# Fitting an antibody to an EF-hand domain-containing protein

An arginine sits at the very end of a helix in this EF-hand domain-containing protein, just after an aspartate and just before a short loop leads into another helix. Around it lies the highly charged site that an antibody Fv addresses here.

Target sequence: MPAAWTDKDERMYDHVKDSELDRGRSEDRAEEIAGRTVNKHRREEGRTPNKTTQGTGNPTSSLEDRTKDELYNRAKELDIDGRSKMTKEELIDAIRDRQ

Starting design: VH: QITLKESGPTLVKPTQTLTLTCTVSGFSLTEYAVNWIRQPPGKALEWLGVIGVSGIELYNAAFMSRLTITKDNSKNQVVLTMNNMDPVDTATYYCARDFIVNGSESFDYWGQGTLVTVSS VL: DIQMTQSPSSLSASVGDRVTITCKASQDISKYLAWYQQKPGKAPKLLIYDASSRYTGVPDRFSGSGYGTDFTFTISSLQPEDIATYFCQQDYSLTITFGQGTKLEIK

Predicted complex (target, then binder):
Amino acid sequence: MPAAWTDKDERMYDHVKDSELDRGRSEDRAEEIAGRTVNKHRREEGRTPNKTTQGTGNPTSSLEDRTKDELYNRAKELDIDGRSKMTKEELIDAIRDRQ
Amino acid sequence: QITLKESGPTLVKPTQTLTLTCTVSGFSLTEYAVNWIRQPPGKALEWLGVIGVSGIELYNAAFMSRLTITKDNSKNQVVLTMNNMDPVDTATYYCARDFIVNGSESFDYWGQGTLVTVSS
Amino acid sequence: DIQMTQSPSSLSASVGDRVTITCKASQDISKYLAWYQQKPGKAPKLLIYDASSRYTGVPDRFSGSGYGTDFTFTISSLQPEDIATYFCQQDYSLTITFGQGTKLEIK
């Protein structure tokens, strides 16, 4: 792993790599894309301080980083019973079990 | 026969949320990823995002604060939700199937597209 | 994002002519380039993937070549049904981007 990557950089890398594998890329190709994505994001954060974080690795694609309302809507699409009484963590667990 | 078809409203007012449904046939959402791609009138195509076979999403950074892509494998449906629509979002919206060979990605089957107009 | 610039933006040619369209990437994209045909009011059709591989059913008059930043799409003998806009696509980076297109007309 490149020196000086933050925990956020590592999560972005893992998310991008997992997504590229999920669509059918080889591991080598997924790693190339993920590494390039993290490095681009790091360069942009260093050059544009008024720019909000604009990465493709935004954790909104990760269940933990979605709002409870977003998770509820996903659980509704999956027809998960009892979703209205679930905490955010319970919604995440239920969605992962169905996917 | 492999098909994809976009459905949803064709007229949306500024600030409203767009919801489009892509219904697929002839292939499984558990084996192929589906992308959303749009084309503003007279302009280049813009890739919006993708949902993979295990349900992992990726979005174009320019749109990711406003986009959600979800799917239901049993209904053969992929849904695009785009918040806070603006007249510049007027475009033909397509869903398209991933074609991945030797690590290269392209899109081999597309829906017919649906024109979404955003105006007051 | 990687910008894809096509030349020319429009082109007129006669049936039977050899047509050449170029696509230039703003950075090295290796072989990760595809070409599409789009007719008015229709969805794009994939012609070439992986820079030079023809998609199933694509006539052999269509070809692609290139590596790195400069890519070429060729129609060896233009046919009347080839009237369309042609554009390239890169998949080197996570954010897929497309060229602005080349409109091809027949004289």

All structures and outcomes are computed, and none has been confirmed by experiment. Each step tries one swap on the working design, the best variant so far. Antibody residues carry VH or VL, and numbering runs sequentially along each chain.

## The VL CDR3 loop

If the binder is given VL L94A, it is predicted to bind the target better. The starting design has no reliable pose, whereas this variant settles with the backbone of VL Ala94 hydrogen-bonded to target Arg23. A backbone bond does not require alanine, so the benefit plausibly comes from removing leucine's bulk. The swap joins the working design.

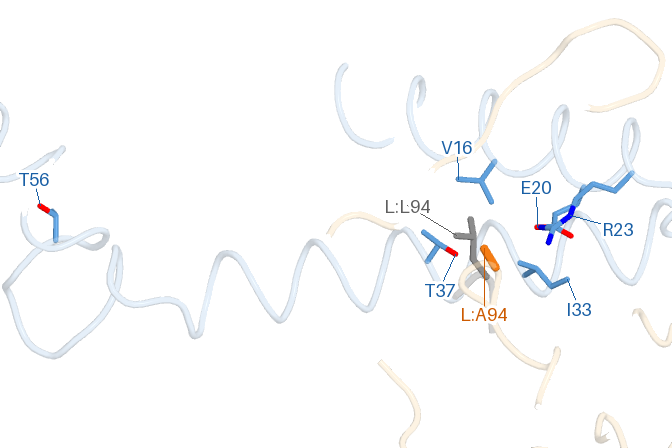
VL L94A is shown with the old side chain gray, the new one orange and target residues, including Val16, Glu20, Arg23 and Ile33, blue. Each close-up shows one of several predicted models, with close polar atoms joined by dashes; the description keeps to bonds found in a majority of the models.

## VH CDR2 and CDR3 at the end of the helix

Relative to the working design, VH S54K is expected to bind about the same. Serine hydrogen-bonds to target Asp22 through both backbone and side chain; lysine keeps the backbone bond and rests against the aspartate without forming a salt bridge. Elsewhere, gains such as a salt bridge from VH Asp98 to target Arg23 appear to offset losses. Serine stays.

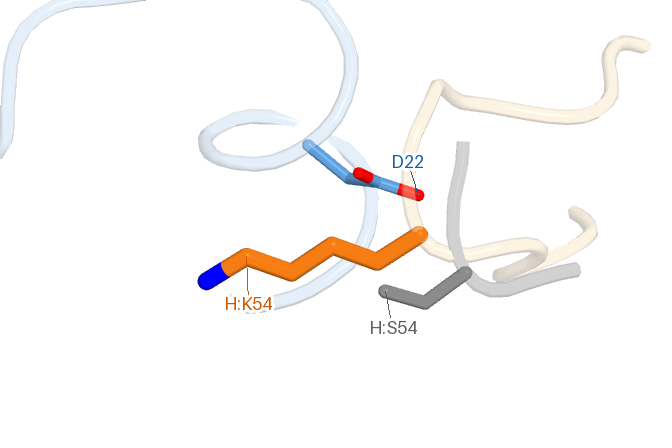
VH S54K is shown beside target Asp22.

According to the prediction, VH G52R makes the binder worse at holding the target. Glycine only grazes target Asp22, and with arginine the complex can no longer be placed reliably. A positive charge looks attractive beside an aspartate, but there may be no room for so long a side chain.

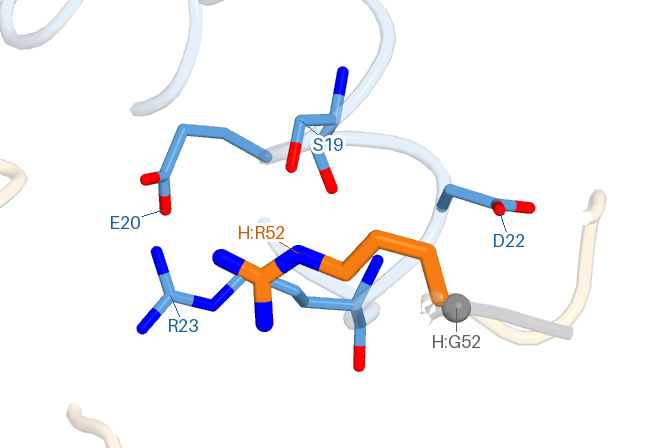
VH G52R is laid onto the earlier pose, near target Ser19, Glu20, Asp22 and Arg23.

The next step evaluates VH E57Q, which is expected to bind as strongly as the working design. Both residues reach target His15 through a backbone hydrogen bond, which survives removal of the charge. VL Asp91 stops packing against target Arg25 at no evident cost, and glutamate is retained.

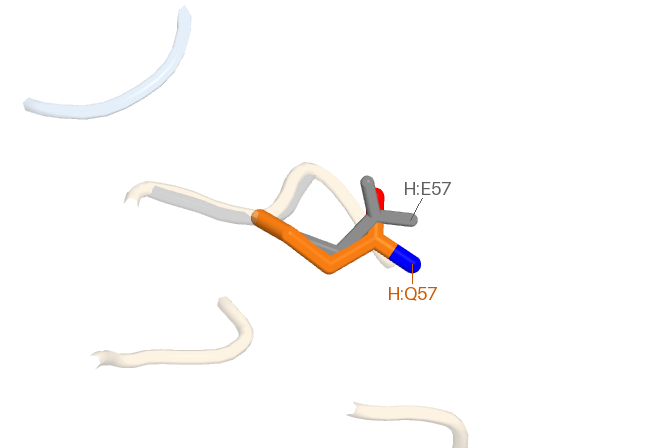
VH E57Q is shown with the old binder laid onto the new pose and no target residue close enough to draw.

Given VH E105R, the binder is predicted to bind worse. This CDR3 glutamate forms salt bridges with target Arg23 and Arg25, although it also lies near the like charge of target Glu20. The arginine variant finds no dependable pose. Facing those arginines with another positive charge presumably costs more than any attraction to Glu20 returns.

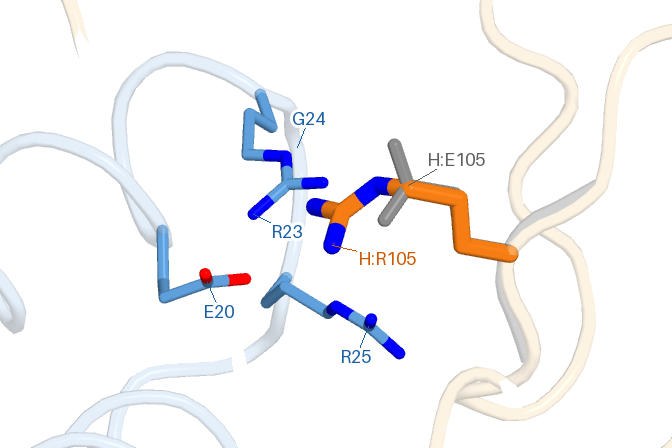
VH E105R is laid onto the earlier pose, among target Glu20, Arg23, Gly24 and Arg25.

Compared with the working design, VH E57S is computed to bind about equally well. The much shorter serine preserves the backbone bond to target His15, and the packing of VL Asp91 against target Arg25 again drops away. The swap is not kept.

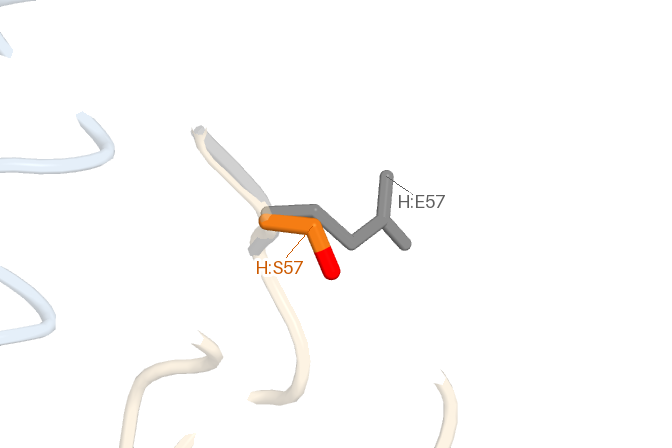
VH E57S is shown with the old binder laid onto the new pose and no target residue in range.

The prediction has VH E57D leaving the binder no better or worse at holding the target. Aspartate carries glutamate's charge on a shorter arm and makes the same bond to target His15. Glutamine, serine and aspartate together suggest that this position works through its backbone. Glutamate remains.

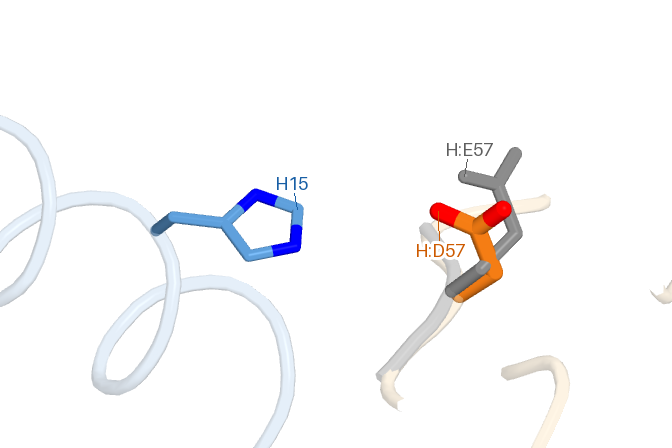
VH E57D is shown near target His15.

VH S54N comes next, and its modelled binding matches that of the working design. Asparagine's amide can donate a hydrogen bond much as serine's hydroxyl does, and both backbone and side chain stay bonded to target Asp22. The VH Gly103 backbone gains a bond to target Arg29, while VL Asp91 loses its packing against target Arg25. Serine stays again.

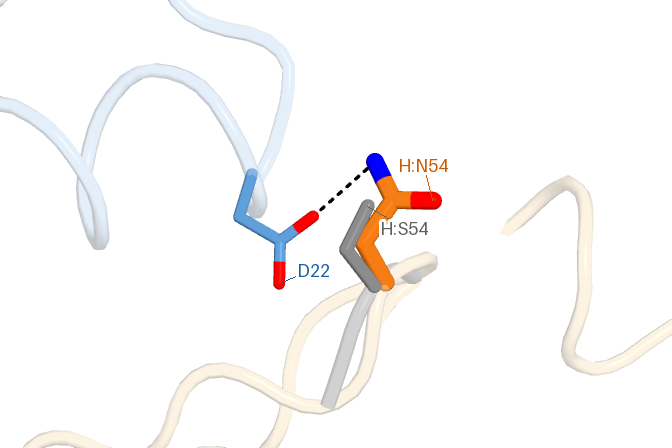
VH S54N is shown next to target Asp22.

If the binder receives VH G52K, it is expected to bind far worse. Glycine's glancing contact with target Asp22 gives way to a complex with no trustworthy arrangement. Lysine and arginine both fare badly here, which points to a tight space, though their shared charge or the loss of glycine's flexibility could also matter.

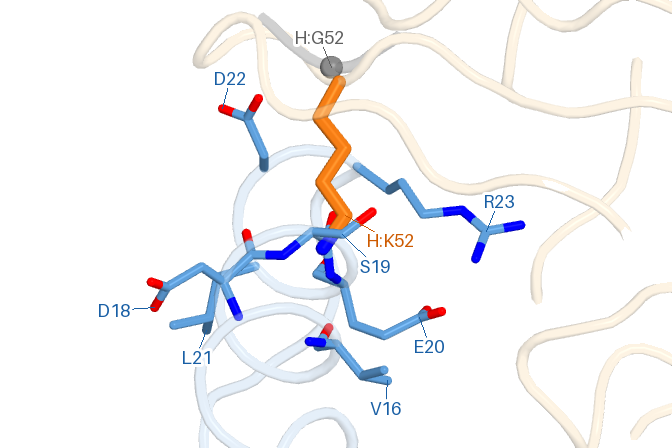
VH G52K is laid onto the earlier pose, with target residues including Ser19, Glu20, Asp22 and Arg23.

## Packing along the target's helices

Relative to the working design, VH A33D is predicted to bind far worse. This CDR1 alanine lightly brushes target Arg23, so an aspartate might seem well placed for a salt bridge, yet no reliable pose emerges. A carboxylate in a cramped spot may give up its surrounding water without reaching a geometry that repays the loss.

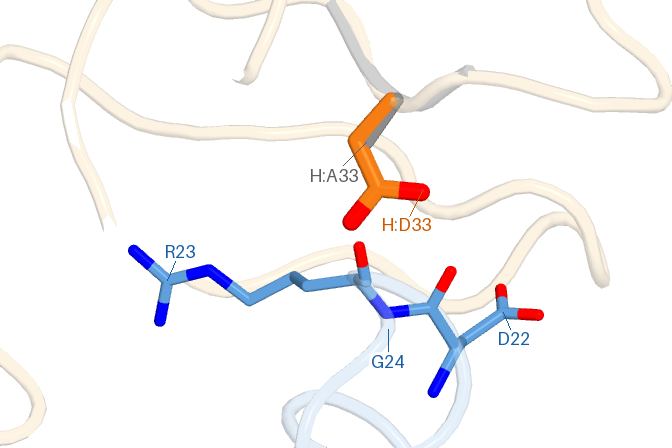
VH A33D is laid onto the earlier pose, beside target Asp22, Arg23 and Gly24.

According to the prediction, VH I56R weakens the binder's hold. Isoleucine lies across target Asp18, Ser19 and Asp22, with a backbone bond to Asp22. With arginine, the binding mode becomes uncertain. Despite its acidic residues, this face of the helix seems to suit a compact, branched hydrocarbon better than a long, flexible cation.

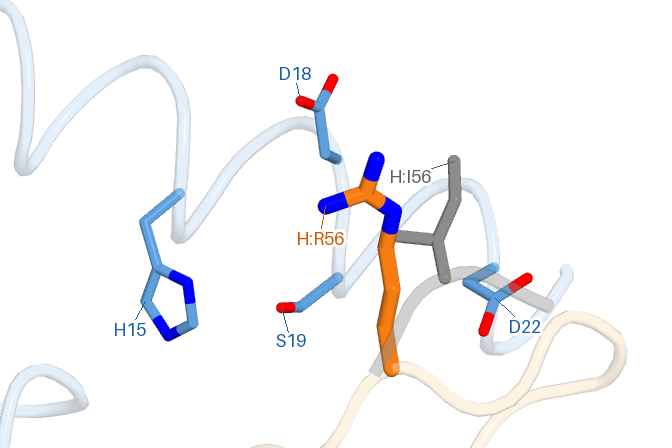
VH I56R is shown with target His15, Asp18, Ser19 and Asp22.

The following step evaluates VL Y32N, which is computed to bind more weakly than the working design. The CDR1 tyrosine leans on target Arg29, and the asparagine variant cannot be positioned with confidence. An aromatic ring offers arginine a broad, electron-rich surface that a small amide probably cannot replace.

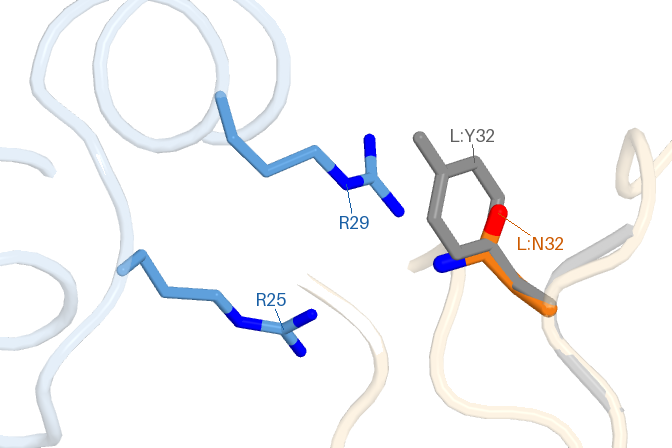
VL Y32N is laid onto the earlier pose, near target Arg25 and Arg29.

With VH V50Y, the binder is expected to bind worse. Valine sits against target Arg23, while tyrosine leaves the complex without a well-defined pose. Rings can pair well with arginine, but this one may overfill a space that valine already fits. The working design still carries only VL L94A.

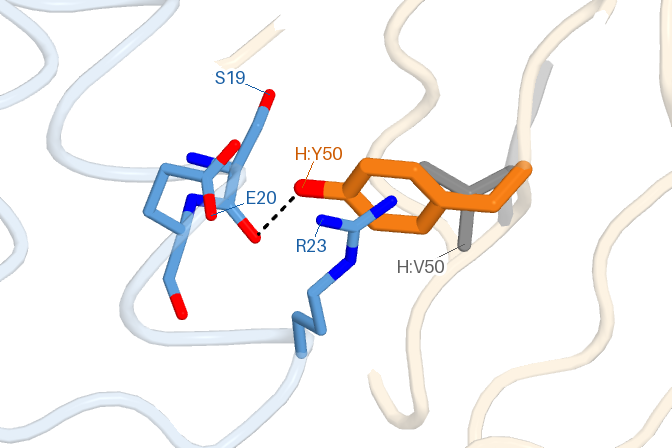
VH V50Y is shown with target Ser19, Glu20 and Arg23.

Against the working design, VL I96W is predicted to bind about the same. Isoleucine scarcely reaches target Arg23, whereas tryptophan presses against target Glu20 and Ile33. VH Asp98 and VH Ile100 also engage Arg23, and VH Glu105 is no longer close to Glu20. However, VL Asp91 loses its backbone bond and packing with target Arg25, which may cancel those gains. Isoleucine is retained.

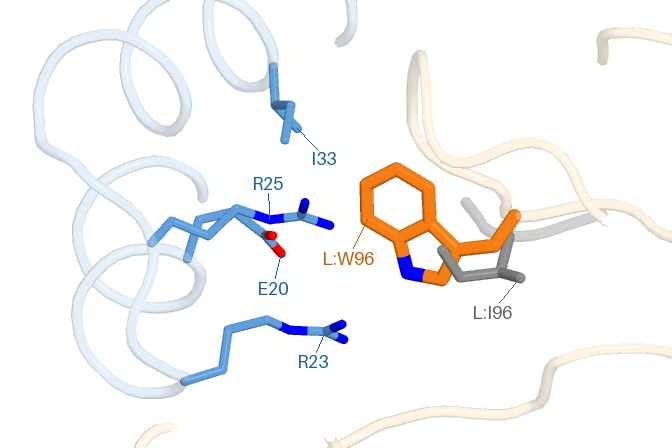
VL I96W is shown with the old binder laid onto the new pose, among target Glu20, Arg23, Arg25 and Ile33.

By the prediction, VH L58D makes the binder neither better nor worse at holding the target. Aspartate rests on target Ser19 as leucine does, but brings a like charge near target Glu20. The contacts do not explain why that repulsion goes unpenalized. Leucine stays.

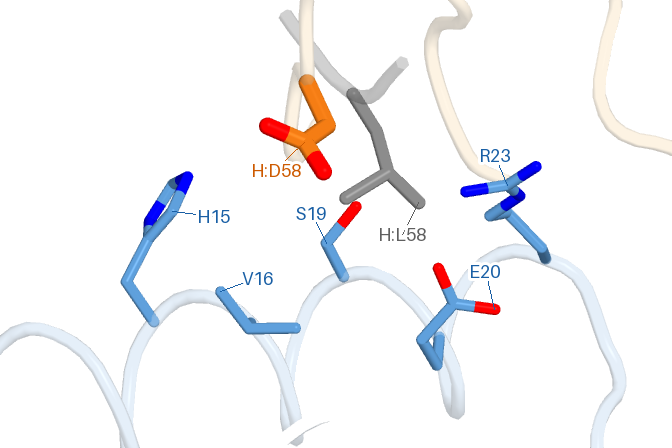
VH L58D is shown with target His15, Val16, Ser19, Glu20 and Arg23.

## The helix tip and the adjoining loop

VH V53P is evaluated next, and this binder is predicted to bind more strongly than the working design. Valine's backbone hydrogen-bonds to target Asp22; proline, which has no amide hydrogen to donate, packs against it instead. Backbone bonds from VH Gly55 and VH Ile56 to Asp22, and from VL Ala94 to target Arg23, also disappear. In exchange, VH Leu58 meets target Val16 and VH Asp98 forms a salt bridge with Arg23. That bridge also appears with the neutral swaps VH S54K and VL I96W, so the benefit may owe more to proline stiffening the loop in a suitable shape. The swap is carried forward.

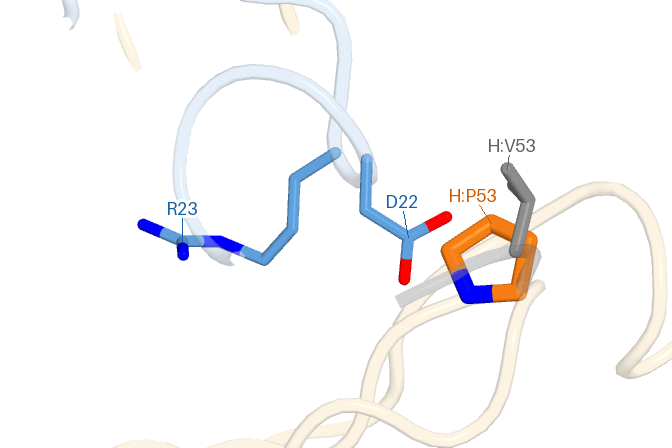
VH V53P is shown beside target Asp22 and Arg23.

If this new working design is given VH G103D, it is predicted to bind better. Glycine offers only a backbone bond to target Arg25. Aspartate keeps it, hydrogen-bonds to the backbone and side chain of target Ser26, and nestles against Ser26 and target Arg29. VH Ile100 also comes to rest on target Arg23. A short hydrogen-bond acceptor seems well matched to this loop and its positive surroundings, and the swap is kept.

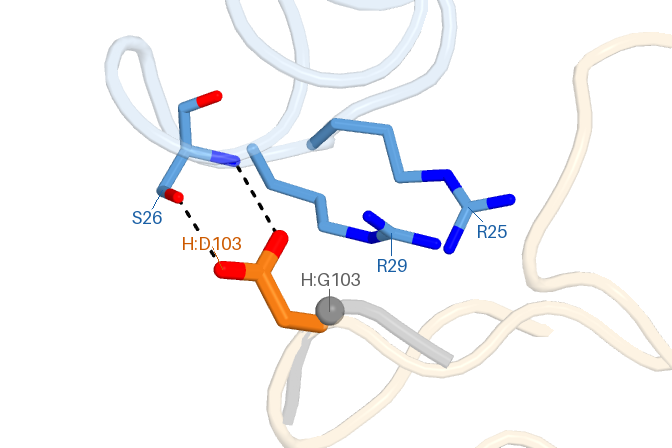
VH G103D is shown with target Arg25, Ser26 and Arg29.

## The whole interface

The best design of the series is VL L94A + VH V53P + VH G103D. It has a confidently modelled interface and is predicted to bind far better than the start.

Final design: VH: QITLKESGPTLVKPTQTLTLTCTVSGFSLTEYAVNWIRQPPGKALEWLGVIGPSGIELYNAAFMSRLTITKDNSKNQVVLTMNNMDPVDTATYYCARDFIVNDSESFDYWGQGTLVTVSS VL: DIQMTQSPSSLSASVGDRVTITCKASQDISKYLAWYQQKPGKAPKLLIYDASSRYTGVPDRFSGSGYGTDFTFTISSLQPEDIATYFCQQDYSATITFGQGTKLEIK

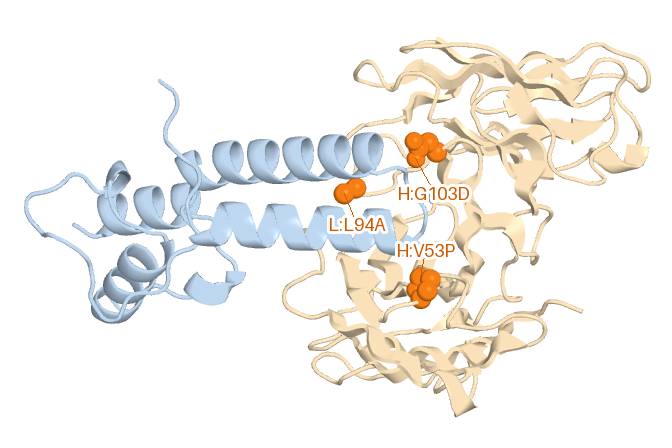
The whole complex shows the target pale blue, the binder pale orange and the side chains from VL L94A + VH V53P + VH G103D as orange spheres.

The predictions favor a binder that meets the target's arginines with both acid and close packing. Target Arg23 is central, with salt bridges to VH Asp98 and VH Glu105 and nonpolar contact from VH Ala33, VH Val50 and VH Ile100. Target Arg25 pairs with VH Glu105 and VL Asp91, while target Ser26 and Arg29 suit an aspartate at VH 103, with an aromatic ring at VL 32 also supporting Arg29.

Around target Asp22, shape appears to count for more than opposite charge: the favored residues are glycine at VH 52, proline at VH 53 and isoleucine at VH 56. A small side chain is preferred at VL 94. VH 54, VH 57, VH 58 and VL 96 tolerate the swaps tried without predicted gain.

The predictions disfavor long cations at VH 52, VH 56 and VH 105, an acid at VH 33, a bulky ring at VH 50 and loss of the ring at VL 32. On this target, a complementary charge seems to help only where the side chain also fits.